The target was a DUF5753 domain-containing protein from Streptosporangiaceae.

Target sequence: MEQEAHTLHTWQPLIVPGLLQTEDYARAILRGKAGIREHEVEAYVRARMERQAILVRDVPPMLWVVLDEEVLHRLVGDAEIMRRQVERLLSAATSPRIAIQILPRALGVTTGVLGGFVIAQLPGSPDTVYLESALNGHVTNRPEDVEAIHATYDTIRVQAHPQHVSTELIREAEKAWT

Starting minibinder sequence: DLLELVPAAAKFILSFDPEGGDAELKELRKEYKKYEKLLEKNGGKPSPELEEIARRVYNIAERYFKNQFQ

Modelled complex:
């Protein structure tokens, strides 16, 4: 068995990315899905929590996250759920493999991107992109799609706060939920 | 193109479970193995049978990305 290095880049304008969600935050998000039944919620929550194991394996992925500032302040569940979720982001940011930056809410949305996305990179394979949407997401590795999403991600990241400012904004948000 | 997308997506997802212990990835691993065998047998050429397997692999991979990263 051989460990492979992975890189994930994600832009998340609305919610905390699933890899960094607490169980209660994930449950609250999933319960909001139209028509969902309680046993389905619990199954999805379990799967999401189990998949987070990749963050603690011997060679975890490099995870680059940019969050819209509003993500830190948008109520999900209740204030205590939000406080613990924001605390989780602070804890995650102590890892040398996880970088979290905050996009200032005053700058608004970059051109052409209103939904989140994930860029998945595995050495020796073409990059894969997952594009999120309200109803459907899709996976693509078409060169033009990958190139456009990389350019969009770079544009967002250039506008994001530096890491140390981003960490302070996360810390301030945790206090605000206390 | 599914024939290029499926290997990239499946390899990425399966790299998170190199020992094969994740029950939810067992189906992906099984279907991707079938895909690889048929692609090799076909000399890398598409066929309706290969497209059908690729579609199943794609659907599993898409669900994984949605559930894992959204």

All structures, gains and losses described here were computational estimates rather than measurements.

In the binder mutant carrying Leu5→Tyr and Phe12→Arg, the predicted interaction with the target was weakened. Both positions lay in the first helix, where Leu5 had rested on target Val139, Thr140 and Asn141, and Phe12 on target His6, Leu8, Ala120 and Gln121. The mutant could not be placed reliably. A charge in the partly nonpolar site of Phe12, or extra bulk at position 5, may have been responsible.

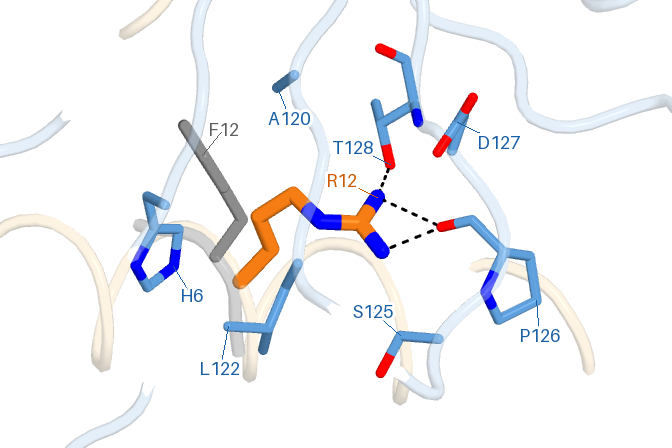
Phe12→Arg near target His6, Ala120 and Leu122, with the old side chain gray, the new one orange and target residues blue. In every panel, a dashed line is a polar contact in that particular model; the description keeps to bonds found in a majority of the models.

Phe12→Val with Gln68→Asn likely disfavored complex formation. Again the binding geometry was uncertain. Valine would have filled less of the space occupied by the phenyl ring, while asparagine shortened a third-helix side chain that had touched target Leu19 and Arg51. Replacement of Phe12 was common to both mutants and was therefore the stronger suspect.

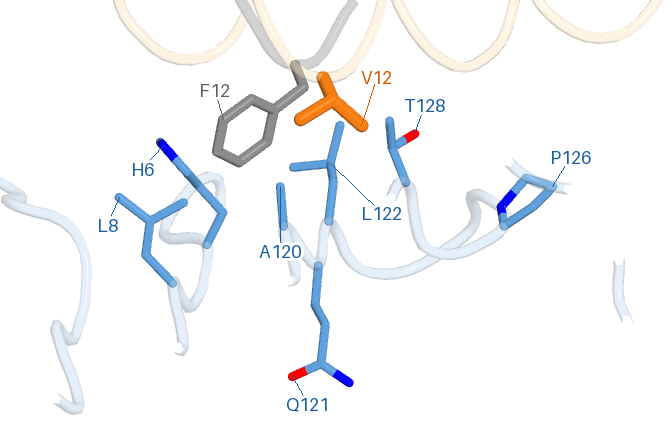
Phe12→Val near target His6, Leu8 and Ala120.

With Ser15→Thr and Gln70→Met, the complex was predicted to form more readily, and this mutant became the parent sequence. At the binder's C-terminus, Gln70 had touched target Glu132 and made a backbone hydrogen bond to Arg48. Met70 instead lay across target Gly116, Phe117, Tyr130 and Glu132, a surface plausibly suited to a flexible, nonpolar chain. Thr15 kept serine's hydrogen bond to target His6, and the backbone of binder Phe16 also bonded to that histidine. Either substitution could have contributed.

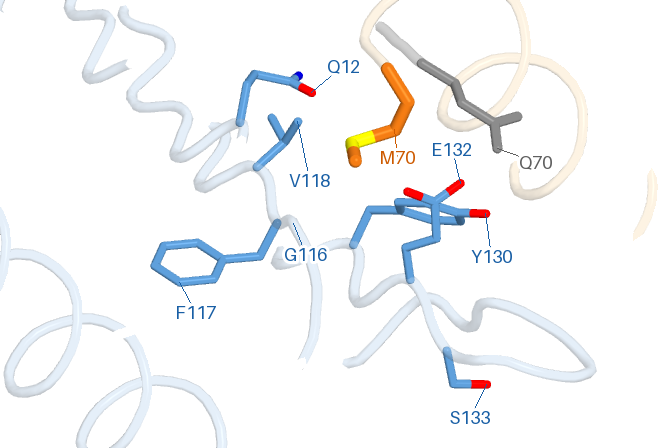
Gln70→Met near target Gly116, Phe117, Tyr130 and Glu132.

With Thr15→Gln and Met70→Leu, the binder was expected to bind much less avidly. Gln15 touched target Leu122, but the hydrogen bonds from binder positions 15 and 16 to target His6 disappeared. Leu70 contacted target Val118, Tyr130 and Glu132 while missing Gly116 and Phe117. Length and shape evidently mattered even between chemically similar residues, although the loss could not be assigned to one position.

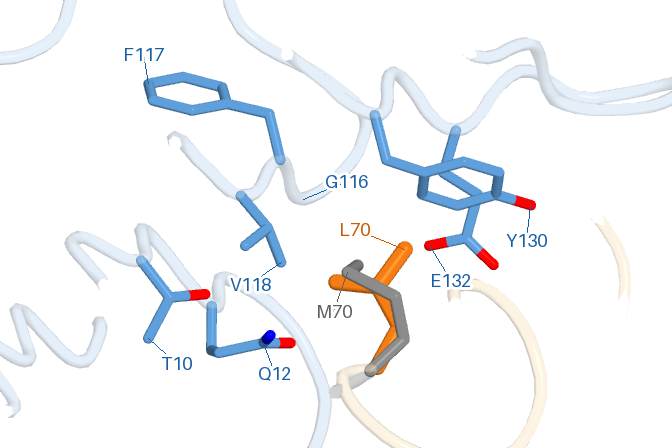
Met70→Leu near target Gly116, Phe117, Val118 and Tyr130.

Compared with the parent sequence, the binder carrying Leu5→Val and Glu62→Arg showed a predicted gain in affinity, and both substitutions were retained. Val5 touched the same residues as leucine had. In the third helix, Glu62 had hydrogen-bonded to target Tyr130, whereas Arg62 bonded to Asn136 and lay along Gly137 and Val139. Binder Lys66 also formed a salt bridge with target Glu132. Arginine's reach, and the removal of a nearby negative charge, may have encouraged this arrangement.

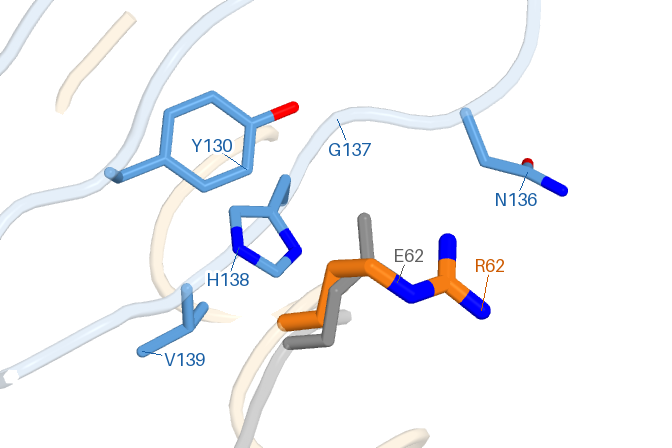
Glu62→Arg near target Tyr130, Asn136, Gly137 and Val139.

The modelled interface for Arg62→Glu with Met70→Ile was poorer than that of the parent sequence. Glu62 hydrogen-bonded to target Tyr130 and the Gly137 backbone, but the Asn136 bond and binder Lys66's salt bridge were lost. In the parent sequence, Met70 also reached target Gln12 and Val118; the shorter, branched Ile70 packed against only Tyr130 and Glu132. New backbone bonds to target Gln21 and Arg48 apparently did not compensate.

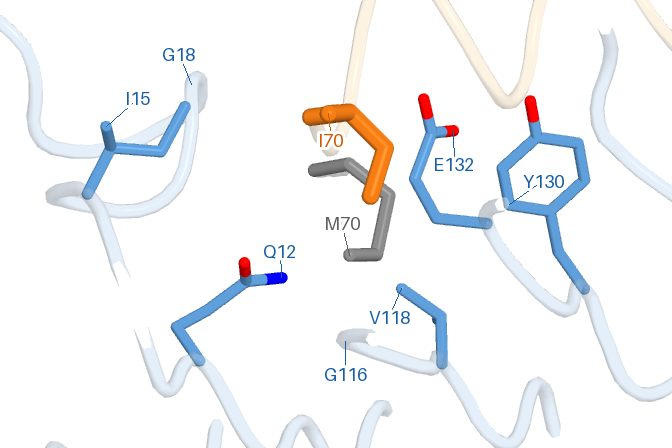
Met70→Ile near target Gln12, Val118, Tyr130 and Glu132.

In the mutant combining Leu25→Ile, Phe65→Leu and Met70→Arg, the computed interaction was greatly weakened. Position 25, in the second helix, had only grazed target Arg51. In the third helix, Leu65 kept contact with target Tyr130 and touched Val139, but lost phenylalanine's contacts with Ala120 and Thr128. Arg70 paired with target Glu132, while binder Lys66 lost that partner. Exchanging one salt bridge for another probably did little to offset the lost packing.

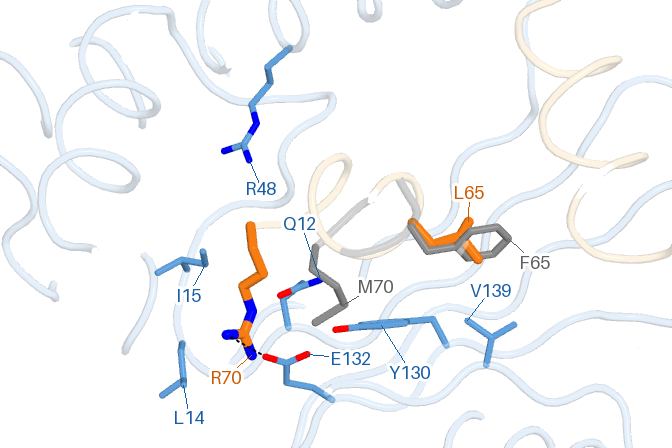
Met70→Arg and Phe65→Leu near target Ile15, Arg48, Tyr130 and Glu132.

Phe16→Glu with Asn67→Leu likely hindered complex formation. At the end of the first helix, Phe16 had contacted target His6, Leu8, Ile54 and Pro61. Glutamate lost Leu8, Pro61 and the backbone bond to His6, and its charge was presumably ill suited to such nonpolar surroundings. Leu67 kept asparagine's backbone bond to target Arg48 and added packing against Tyr44, Ala47 and Arg48, so any benefit there may have been masked.

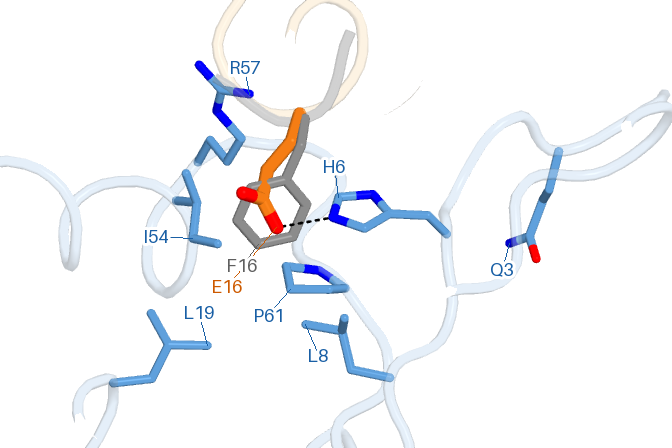
Phe16→Glu near target His6, Leu8, Ile54 and Pro61.

With Ala8→Phe, Phe65→His and Asn67→Gly, the complex was predicted to form far less readily. No dependable binding geometry emerged, so the cause remained open. Phenylalanine added bulk where Ala8 had just brushed target Thr128 and Asn141, histidine brought polarity to the ring beside target Ala120 and Tyr130, and glycine could have loosened the helix that bonded to target Arg48.

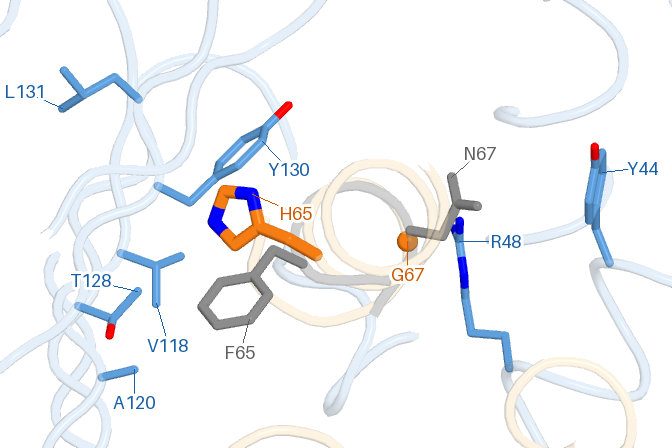
Phe65→His and Asn67→Gly, laid onto the parent sequence's pose, near target Arg48, Ala120 and Tyr130.

With Lys66→Arg and Met70→Trp, the binder was expected to bind less avidly. Arg66, in the third helix, preserved lysine's charge but not its salt bridge to target Glu132. It lay near the like-charged target Lys33 and hydrogen-bonded to Asn136, which binder Arg62 no longer did. Trp70 rested on target Ile15, its rigid rings perhaps too large for the site methionine had occupied.

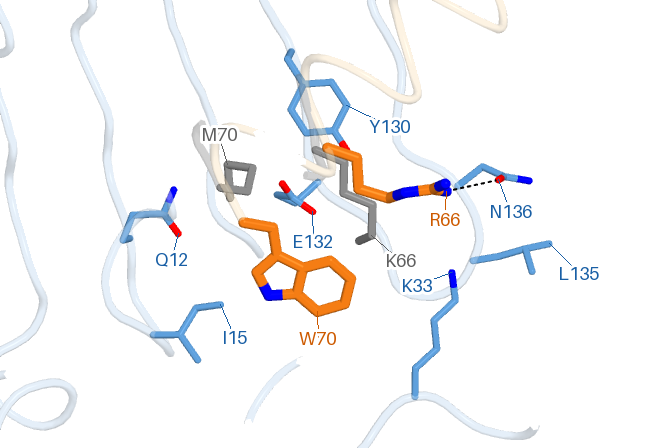
Met70→Trp and Lys66→Arg near target Ile15, Lys33, Glu132 and Asn136.

Relative to the parent sequence, the binder carrying Glu4→Pro and Ala9→Gln showed a predicted loss of affinity. Pro4 lacked glutamate's backbone hydrogen bond to target Asn141. Gln9 bonded to Asn141 and packed against Val139, which alanine had scarcely reached, but binder Val5 lost target Val139 and Thr140. The start of the first helix had probably shifted, trading existing contacts for new ones.

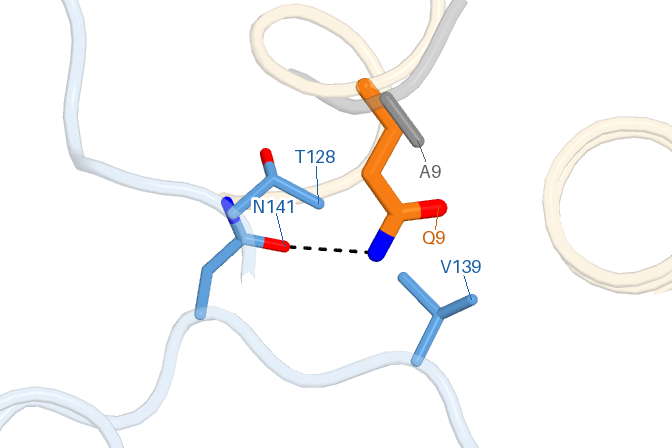
Ala9→Gln near target Thr128, Val139 and Asn141.

The interface for Thr15→Ser with Met70→Ile was likely worse than that of the parent sequence. Ser15 kept the hydrogen bond to target His6, but binder Phe16 lost its backbone bonds to His6 and Arg57 and its contact with Leu8. This suggested that threonine helped position its neighbor. Ile70 reached target Phe117 and Val118 this time, but still missed Gln12 and Gly116.

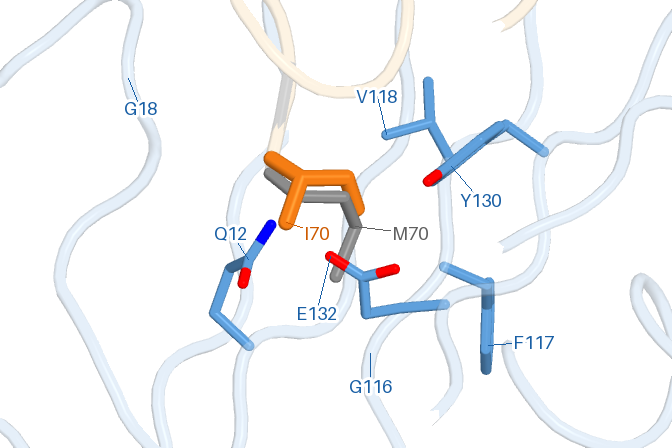
Met70→Ile near target Gln12, Gly116, Phe117 and Val118.

In the mutant with Glu4→His, Leu25→Tyr and Tyr58→Trp, the modelled interaction was weakened. His4 retained the backbone bond to target Asn141, and Tyr25 remained marginal to the interface. In the third helix, Trp58 still bonded to the target's Val139 backbone, but no longer packed against that residue, and it leaned on His138 without tyrosine's hydrogen bond. Loss of the hydroxyl group was a plausible cause.

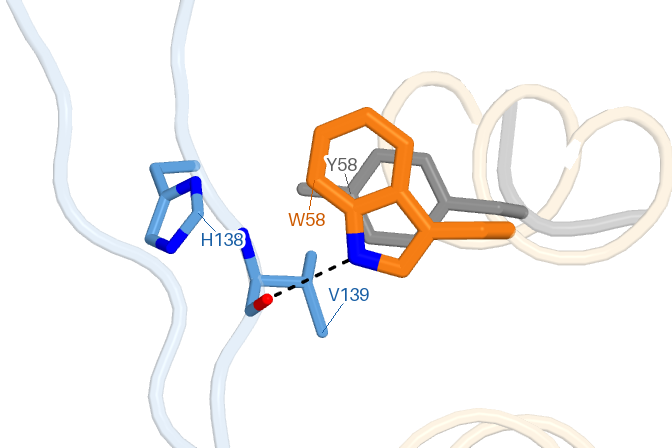
Tyr58→Trp near target His138 and Val139.

Glu24→Asp with Arg62→Phe likely disfavored complex formation. The shorter Asp24, in the second helix, lost the salt bridge to target Arg51, although binder Asp17 gained one. Phe62 spread over target Tyr130, Gly137, His138 and Val139, but could not hydrogen-bond to Asn136. As with glutamate at position 62, binder Lys66's salt bridge disappeared, suggesting that arginine supported a polar network that packing could not replace.

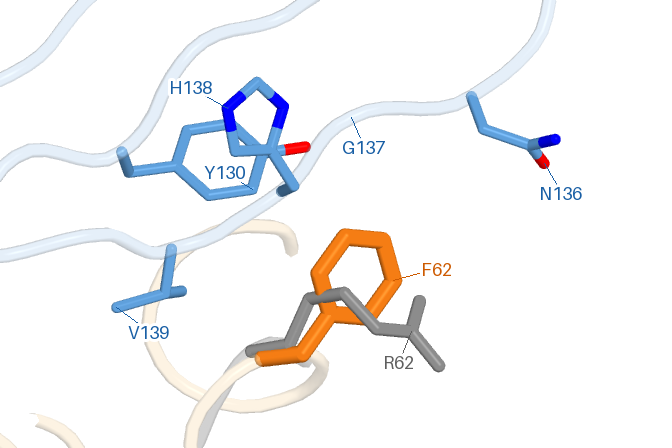
Arg62→Phe near target Tyr130, Asn136, His138 and Val139.

With Tyr58→Arg and Phe65→Leu, the complex was predicted to form much less readily. Arg58 touched target Val139 but made neither of tyrosine's hydrogen bonds, and binder Arg62 lost target Asn136. Leu65 retained only target Tyr130. Every mutant lacking Phe65 had suffered a large predicted loss, which implicated its ring, although it was never replaced alone.

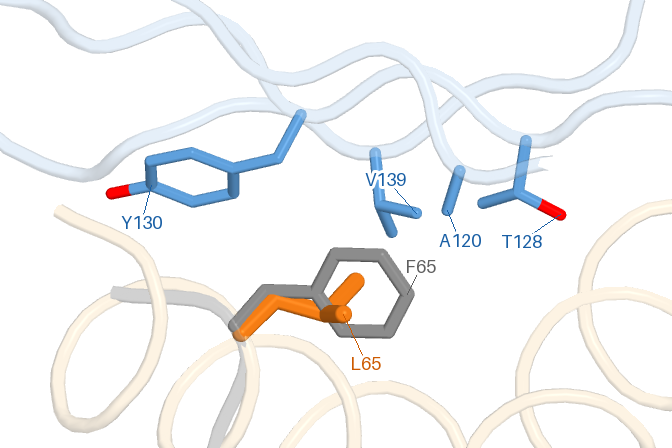
Phe65→Leu near target Ala120, Thr128 and Tyr130.

With Glu4→Ser, Ala61→Ile and Gln68→Asn, the binder was expected to bind more avidly, and all three substitutions were kept. Ser4 preserved the backbone bond to target Asn141 and added a side-chain bond. In the third helix, Ile61 reached target Val139, a nonpolar contact unavailable to alanine. Asn68 gave up target Leu19 but hydrogen-bonded to Arg51, which also engaged binder Asp17 and Tyr64 while releasing Glu24. The individual contributions were unresolved, but the tolerance of Asn68 here pointed to Val12 as the earlier liability.

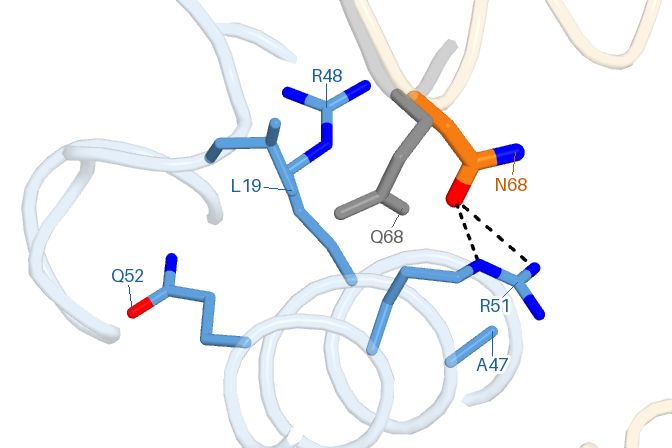
Gln68→Asn near target Leu19, Arg48 and Arg51.

This mutant was the best design overall, with a confidently modelled interface and far stronger predicted binding than the starting binder.

Final sequence: DLLSVVPAAAKFILTFDPEGGDAELKELRKEYKKYEKLLEKNGGKPSPELEEIARRVYNIIRRYFKNNFM

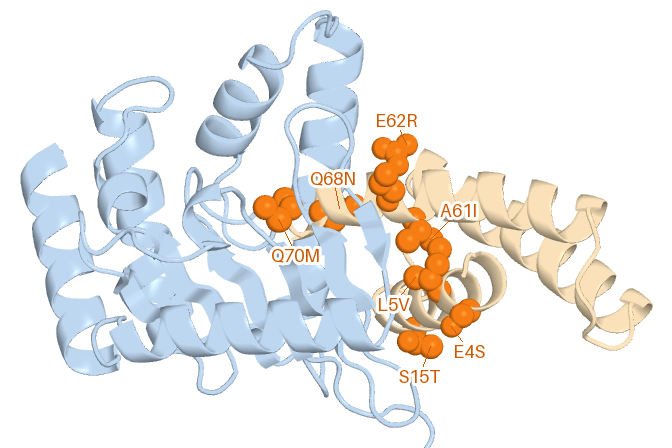
The whole final complex, with the target pale blue, the binder pale orange and side chains differing from the start shown as orange spheres.

The predictions favored a binder whose first and third helices supplied well-fitted nonpolar side chains. Phe12 and Phe16 covered the region around target His6 and Leu8, Phe65 met Ala120 and Tyr130, and the unvaried Phe69 met Leu8, Leu19 and Val118. Aliphatic residues at binder positions 5 and 61 suited target Val139, and flexible, unbranched Met70 suited the stretch from Gly116 to Val118.

The favored polar groups had specific target partners: small hydroxyl residues at positions 4 and 15 for Asn141 and His6, Tyr58 for His138, Arg62 for Asn136, and Lys66 for Glu132, with acidic and hydrogen-bonding side chains around target Arg51. Although substitutions were always tested in combination, the predictions argued against shrinking the buried phenylalanines or making them polar, placing branched, bulky or charged residues at position 70, and introducing proline or glycine where the helix backbone met the target.